A tryptophan on one of the target's helices sat at the heart of the site, with nonpolar residues beside it, a run of glutamates to one side, and an arginine and a lysine to the other. The target was the bacterial twitching motility protein PilT, and the binder was a 75-residue minibinder that met it with two helices. All structures and outcomes here were computed rather than measured, and real binding may differ.

Target sequence: MRYLIDTHAFLWCTINDERLSRKIIEIVENIDNEIFFSAVSGWEIAIKYQLGKLVLSAAPEIFITEQIENNQYTVLPITLLHALTTRELPLIHKDPFDRMLVAQSKIENLPILSNDSKLSEYDVDIIW

Starting binder: SRESEKEYRKMMSELFQFAIPATQEIIASFKRFLAEMRADGVSETDRMFVAYENALADAKITLSESQKLLAVIQS

Folding the sequences together gives this model.
């Protein structure tokens, strides 16, 4: 099965945070599943780190790369189609990171691993 | 509507205007880090060396696509 992990779920996995559901842990730890990490989440992490809103054990690019390699995540690049598809989403909220993730989920047919209630307002599959 | 389109363009333009410089700095940082690994004698076939090279390649693609997107959004 193929899944798109959101930014918070990714970060919680790096520290085995108690907020992770058993379902998410089972999905991420199953070697038959392909977990996609979006470049959009990379931006969110890097920008928040630069602004002092996120504490990491290393520079964002090093931290993310090590987690992707250690967990065998697949990097999902941003395409023009992903960005243009955000124009067609209802203006439910103004978080461009979330809107890009939703667009990627729709275009790539990837359920999103997330507990964010705002994402459930879009017509995409949310798993938690 | 014209107001919804204006808000969309503003939101997406701001995203890429922040993300492009951040991606450029990430690319520069990867290049410095890889150069340091080479100077320290780390093999170019080392698992983590290869991982960082792949991440650099991905960042370059992200930068190129982001620049194309900003141009489209601003047109």
């Amino acid at each position: 099965m193929r899944y798109l992990i959101d930014t918070h779920a990714f970060l919680w996995c790096t520290i085995n945070d108690e907020r992770l559901s058993r379902k998410i842990i089972e999905i991420v730890e199953n070697i038959d599943n392909e977990i996609f990490f979006s470049a959009v989440s990379g931006w969110e992490i890097a920008i928040k780190y630069q602004l002092g809103k996120l504490v990491l054990s290393a520079a964002p690019e090093i931290f993310i790369t090590e987690q992707i390699e250690n967990n065998q995540y697949t990097v999902l690049p941003i395409t023009l189609l992903h960005a243009l598809t955000t124009r067609e989403l209802p203006l439910i909220h103004k978080d461009p990171f979330d809107r890009m993730l939703v667009a990627q989920s729709k275009i790539e047919n990837l359920p999103i691993l997330s507990n964010d209630s705002k994402l459930s307002e879009y017509d995409v599959d949310i798993i938690w | 509507s014209r107001e919804s389109e204006k808000e969309y363009r503003k939101m997406m333009s701001e995203l890429f205007q922040f993300a492009i410089p951040a991606t450029q700095e990430i690319i520069a940082s990867f290049k410095r880090f890889l150069a340091e690994m080479r100077a320290d004698g780390v093999s170019e076939t080392d698992r983590m060396f290869v991982a960082y090279e792949n991440a650099l390649a991905d960042a370059k693609i992200t930068l190129s696509e982001s620049q194309k997107l900003l141009a489209v959004i601003q047109s």

Each variant was made from the template, meaning the best design up to that point, and compared with it. Replacements always refer to the binder.

There was reason to expect that F18E, in the first helix, would make binding neither stronger nor weaker. Phenylalanine and glutamate both only grazed target I47, so there seemed to be little at stake. The starting binder remained the template.

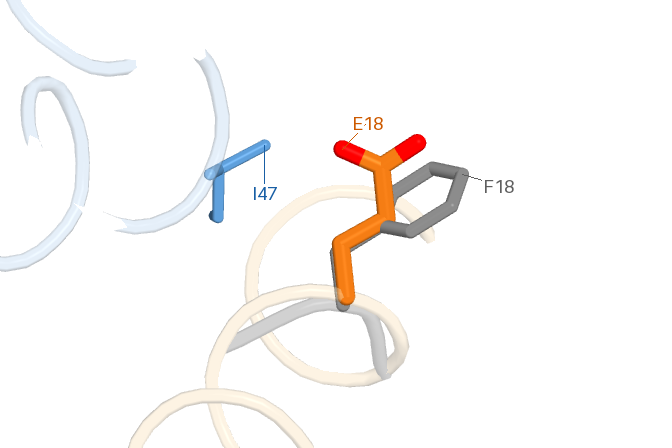
F18E beside target I47, with the old side chain in gray, the new one in orange and target residues in blue. Each close-up shows one of several predicted models, with close polar atoms joined by dashes; only those that persist from model to model count as bonds in the text.

Giving the binder Y8W and A19G together produced a large predicted improvement in binding. Y8 had hydrogen-bonded to the backbone of target A83 and lain against T86 and R87; the broader tryptophan covered target L84, T86 and R87 and hydrogen-bonded to T86. Glycine gave up most of alanine's contact with target W43, while binder L15 gained target V40 and binder F16 gained I78 and A83. The helix may have settled more snugly, though neither replacement could be credited alone. Both were carried forward.

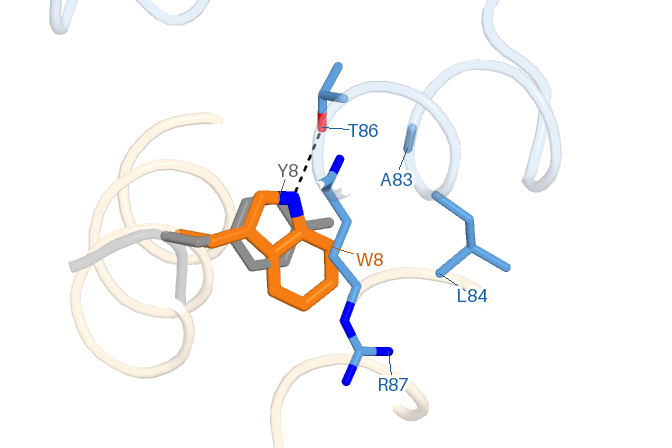
Y8W with target A83, L84, T86 and R87.

On this background, the F18E variant was predicted to bind more tightly than the template. F18 had now been resting on target W43 and I47, whereas glutamate only brushed I47, and binder M11 regained target P96. These contacts did not clearly explain the gain, but the replacement's effect evidently depended on its surroundings. E18 was kept.

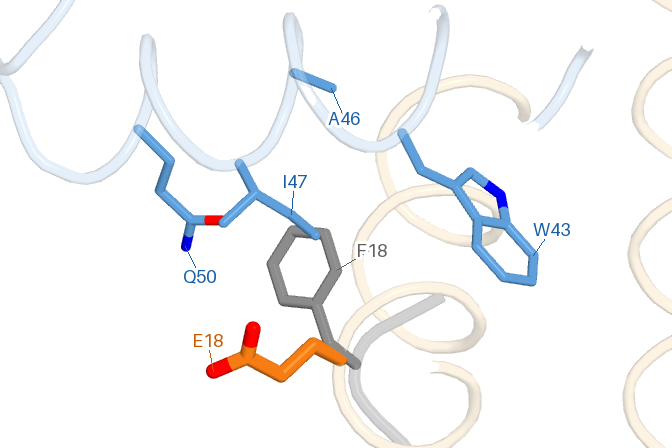
F18E with target W43, A46, I47 and Q50.

Weaker binding was to be expected from I26P. Proline still touched target E61, as isoleucine had, but binder F16, F30 and Y52 lost their packing against target M100, I62 and E66, respectively. Proline lacks the backbone NH that a helix needs, so it may have distorted the first helix.

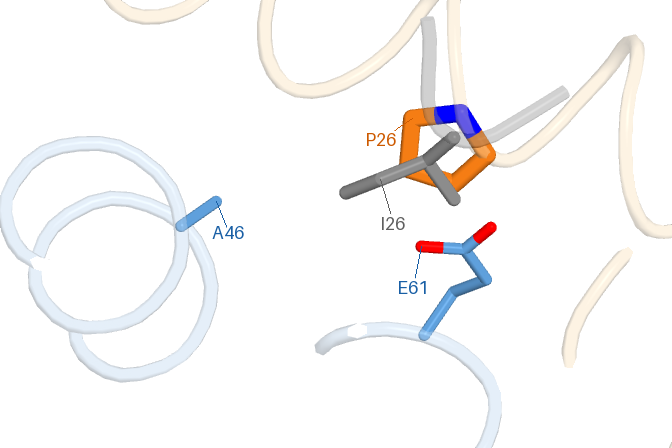
I26P near target A46 and E61.

When the binder took on G19F and T62M, the modelled result was a large loss of binding. Glycine had scarcely reached target W43 and I47, while phenylalanine pressed on both and on F97. Methionine, in the second helix, added target A39 to threonine's contact with W43. However, binder W8 and M12 lost packing against target T86, and binder E7 left target L91. Extra bulk around the target's tryptophan may have levered the binder out of position, with either replacement possibly responsible.

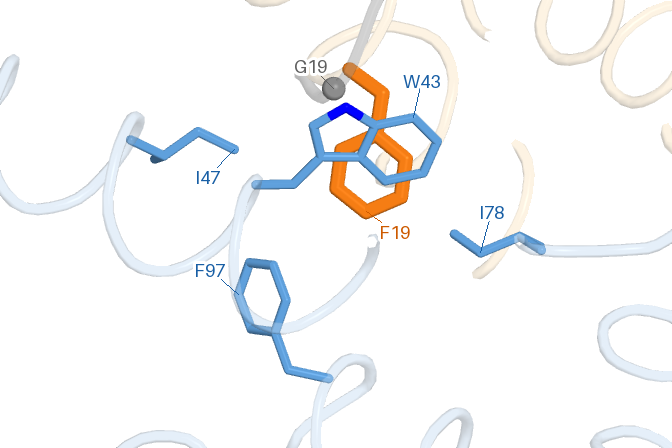
G19F among target W43, I47, I78 and F97.

The variant with E5D and A22E was computed to bind less tightly than the template. Aspartate preserved the salt bridge to target R87, and E22 lay against target A46 and I47, where alanine had only skimmed I47. Placing a charge on that nonpolar patch was a plausible cost, although A22E was not tried alone.

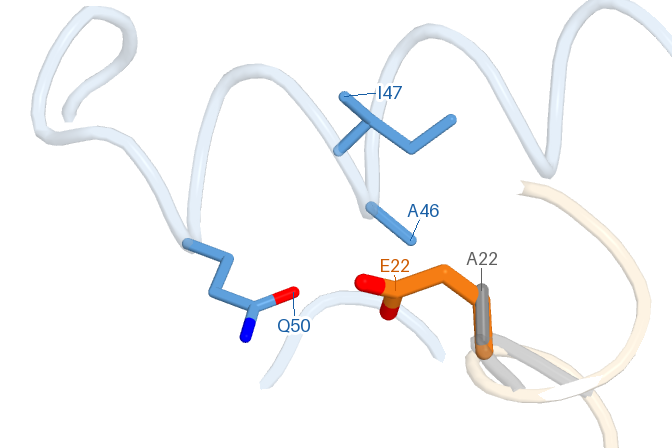
A22E facing target A46, I47 and Q50.

There were grounds to expect much weaker binding with F30K. The ring had lain against target E61 and I62. Lysine stayed on E61 and hydrogen-bonded to its backbone and to target T65, but left I62, and binder I26 lost target E61. The new polar bonds apparently could not substitute for a nonpolar side chain, even beside an acidic surface.

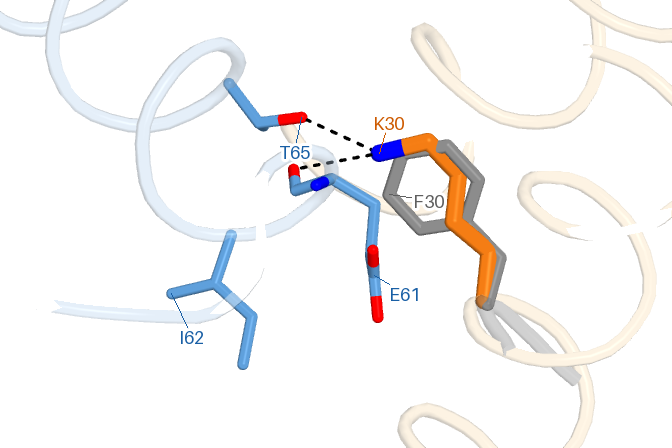
F30K with target E61, I62 and T65.

Adopting I26F left predicted binding about the same. Isoleucine had contacted only target E61, and the ring added A46, P60 and I64. Binder F30 meanwhile lost target I62, so the gains may have been offset nearby. The template kept I26.

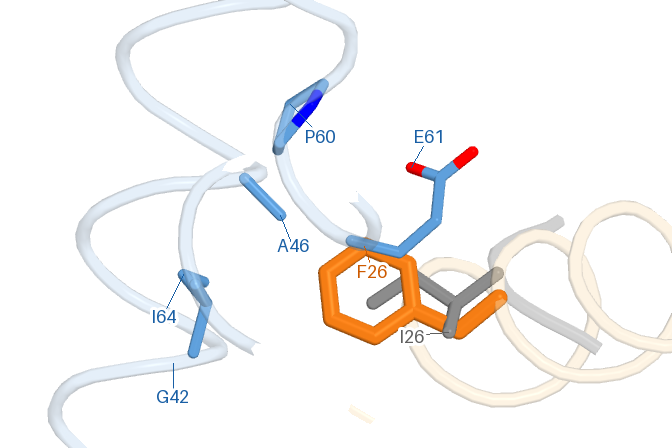
I26F among target G42, A46, P60, E61 and I64.

The variant carrying E7D and R47P bound less tightly than the template in the prediction. E7 had touched target L91 and formed a salt bridge with K94, while binder R47 had paired with target E69. Neither new residue held a steady contact with the target. Losing two charge pairs was a likely cause, but their shares could not be separated.

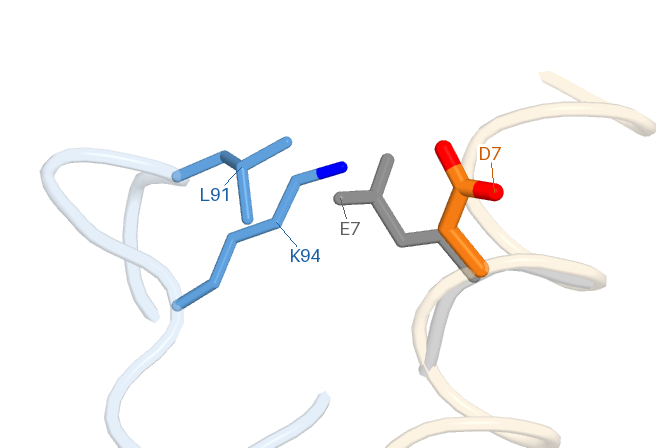
E7D near target L91 and K94.

F30L gave reason to expect neither stronger nor weaker binding. Leucine kept the contact with target E61 and dropped that with I62. Since lysine had also left I62 and fared far worse, nonpolar character seemed to matter more here than that particular contact. F30 stayed in the template.

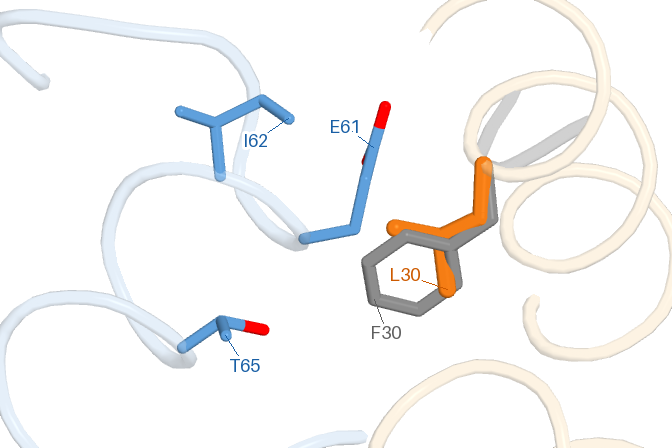
F30L with target E61, I62 and T65.

With W8K and L15Y in the binder, the predicted result was a large loss of binding. W8 had covered target L84, T86 and R87, and binder L15 had nestled against target W43, P96 and F97. The variant could not be placed reliably on the target, so its contacts were unknown. Removing the broad ring, pushing a hydroxyl into a nonpolar patch, or both might have been responsible.

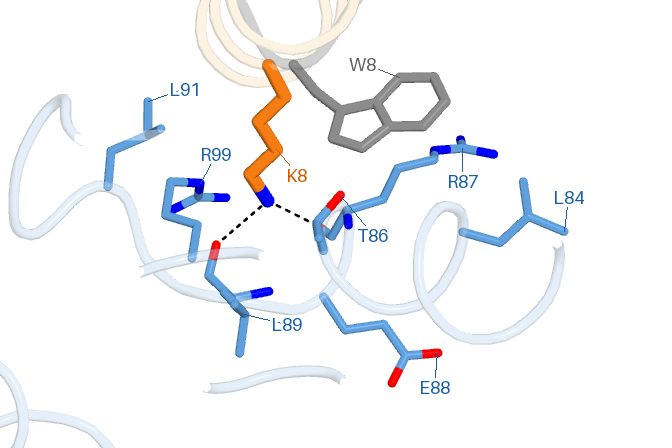
W8K with nearby target residues including L84, T86, R87 and L91.

The L69A variant was modelled as binding more tightly than the template. Leucine, in the second helix, had touched target T79 and L80, and alanine retained only L80. Elsewhere, binder E7, M12 and D58 gained packing against target K94, M100 and V75, respectively, while some contacts lapsed, including that of M12 with target P96. The smaller side chain may have let the helices seat better. This variant became the template.

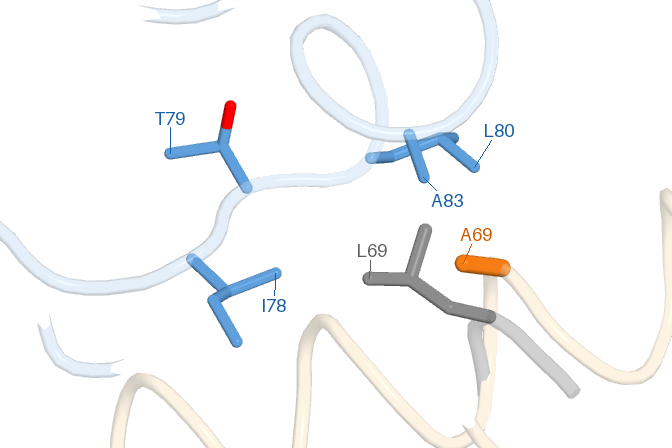
L69A beside target I78, T79, L80 and A83.

Little change in binding was to be expected from Y52F. The ring stayed against target I62 and T65, and removing the hydroxyl removed a hydrogen bond to target E66. That bond apparently added little, perhaps because water could replace it. Y52 was retained.

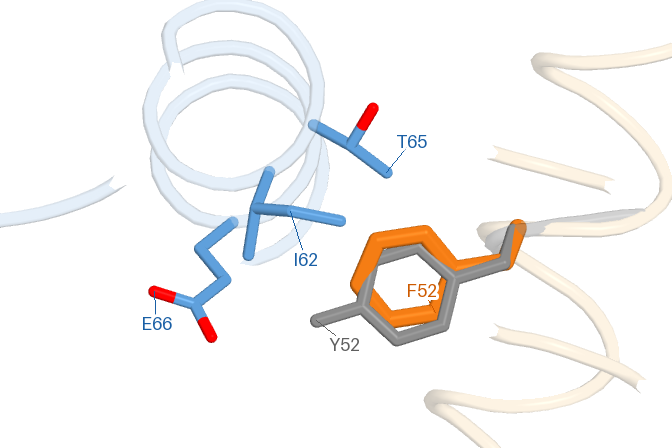
Y52F with target I62, T65 and E66.

Taking on M48Y made no real difference to computed binding. Tyrosine lay along target E66 and E69, as methionine had, and added a hydrogen bond to target N70. Either side chain seemed to cover this spot adequately, and the replacement was not kept.

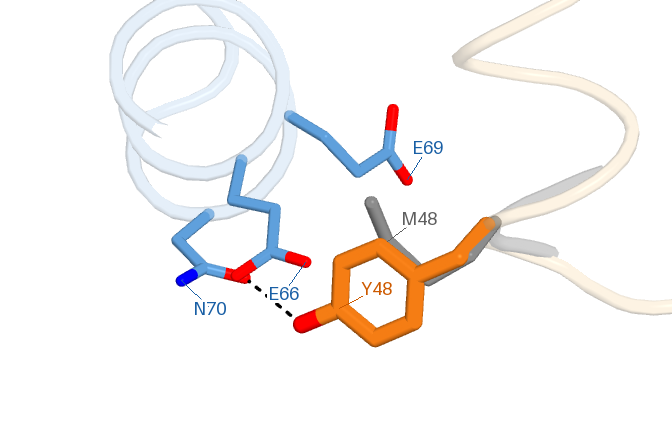
M48Y along target E66, E69 and N70.

The F16S variant was predicted to bind far less tightly than the template. Phenylalanine had filled the space among target W43, I78, A83 and M100, and with serine no dependable bound arrangement emerged. A small polar side chain presumably left that hydrophobic pocket unfilled.

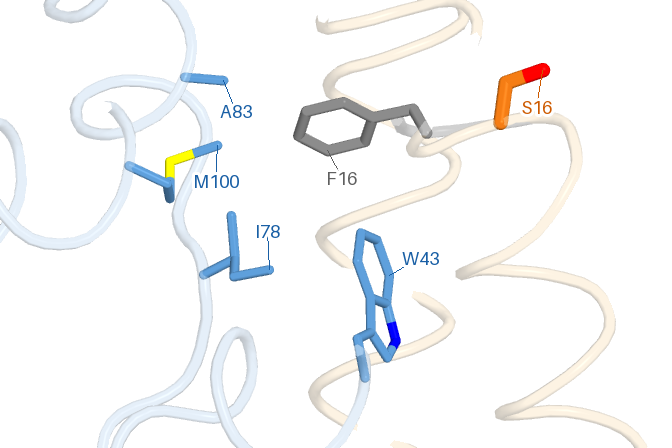
F16S among target W43, I78, A83 and M100.

There was reason to expect much the same binding with L15F. Phenylalanine kept leucine's contacts with target W43, P96 and F97 and added M100, but the backbone of binder G19 lost its hydrogen bond to target W43. The two effects may have cancelled, and L15 stayed.

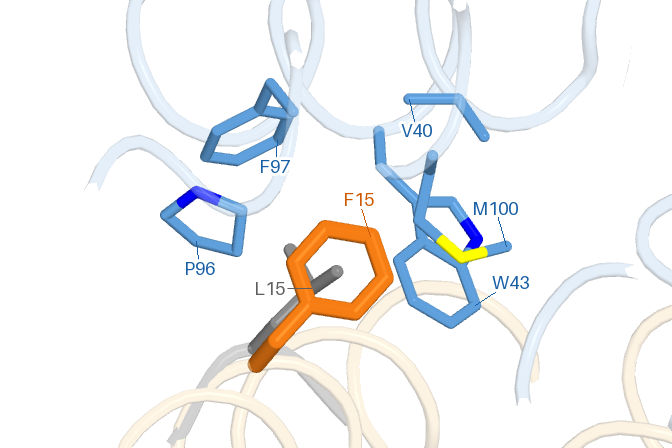
L15F with target V40, W43, P96, F97 and M100.

Introducing E5D and S29R brought no appreciable change in predicted binding. Aspartate again held the salt bridge to target R87, and arginine turned serine's hydrogen bond with target E61 into a salt bridge. Exposed charge pairs often gain little over contact with water, which may have applied here. Neither replacement was carried forward.

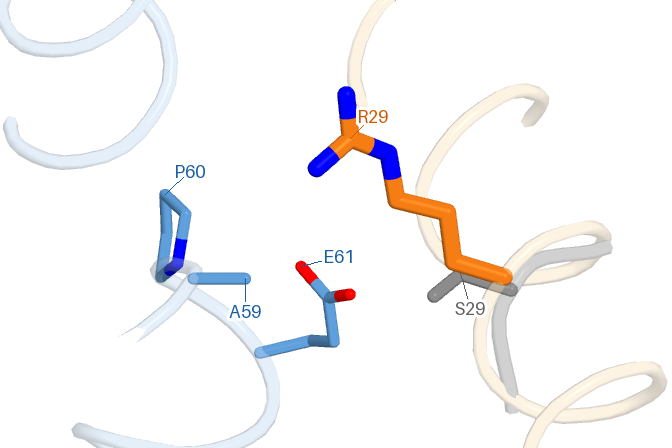
S29R near target A59, P60 and E61.

The variant with W8M and D58V was computed to bind about as tightly as the template. Methionine left the tryptophan's patch for target L91 and R99, and binder E5 and E7 lost their salt bridges. Valine added target P77 to aspartate's contact with V75. New nonpolar packing may have balanced the losses, and the template was unchanged.

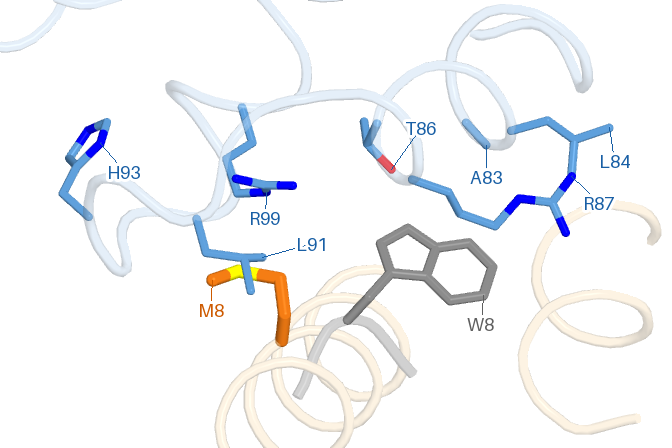
W8M with target residues including L84, T86, R87, L91 and R99.

E18R was expected to make binding neither stronger nor weaker. Arginine, like glutamate, made only glancing contact with target I47, suggesting that the sign of the charge mattered little here. E18 remained.

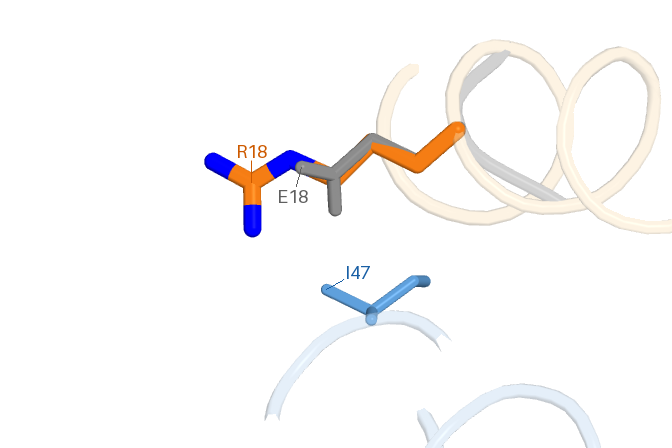
E18R beside target I47.

The best design overall carried Y8W, F18E, A19G and L69A. Its interface was modelled with confidence, and its predicted binding was far better than that of the starting binder.

Final binder: SRESEKEWRKMMSELFQEGIPATQEIIASFKRFLAEMRADGVSETDRMFVAYENALADAKITLSESQKALAVIQS

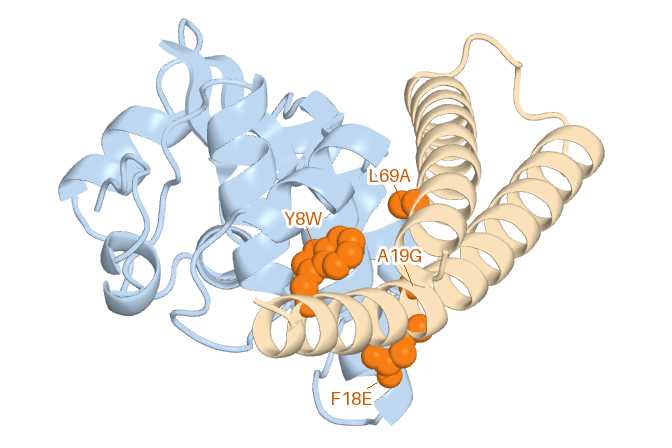
The final complex, with the target in pale blue, the binder in pale orange and the side chains that differ from the start as orange spheres.

Taken together, the predictions favored a hydrophobic center built around target W43: binder F16 in the pocket completed by target I78, A83 and M100, and leucine or phenylalanine at position 15 against target P96 and F97. They favored small residues at binder positions 19 and 69 and tryptophan at 8, although 8 and 19 were only changed in pairs and methionine at 8 was tolerated alongside D58V. Position 30 called for a nonpolar side chain, while 18 accepted either charge once W8 and G19 were present. Toward the edges, the best design paired binder E5, E7 and R47 with target R87, K94 and E69, and extra polar bonds brought no clear benefit. The predictions argued against serine at 16, lysine at 30 and proline at 26, and, from paired replacements, against bulk at 19 and 62, glutamate at 22, W8K with L15Y, and E7D with R47P.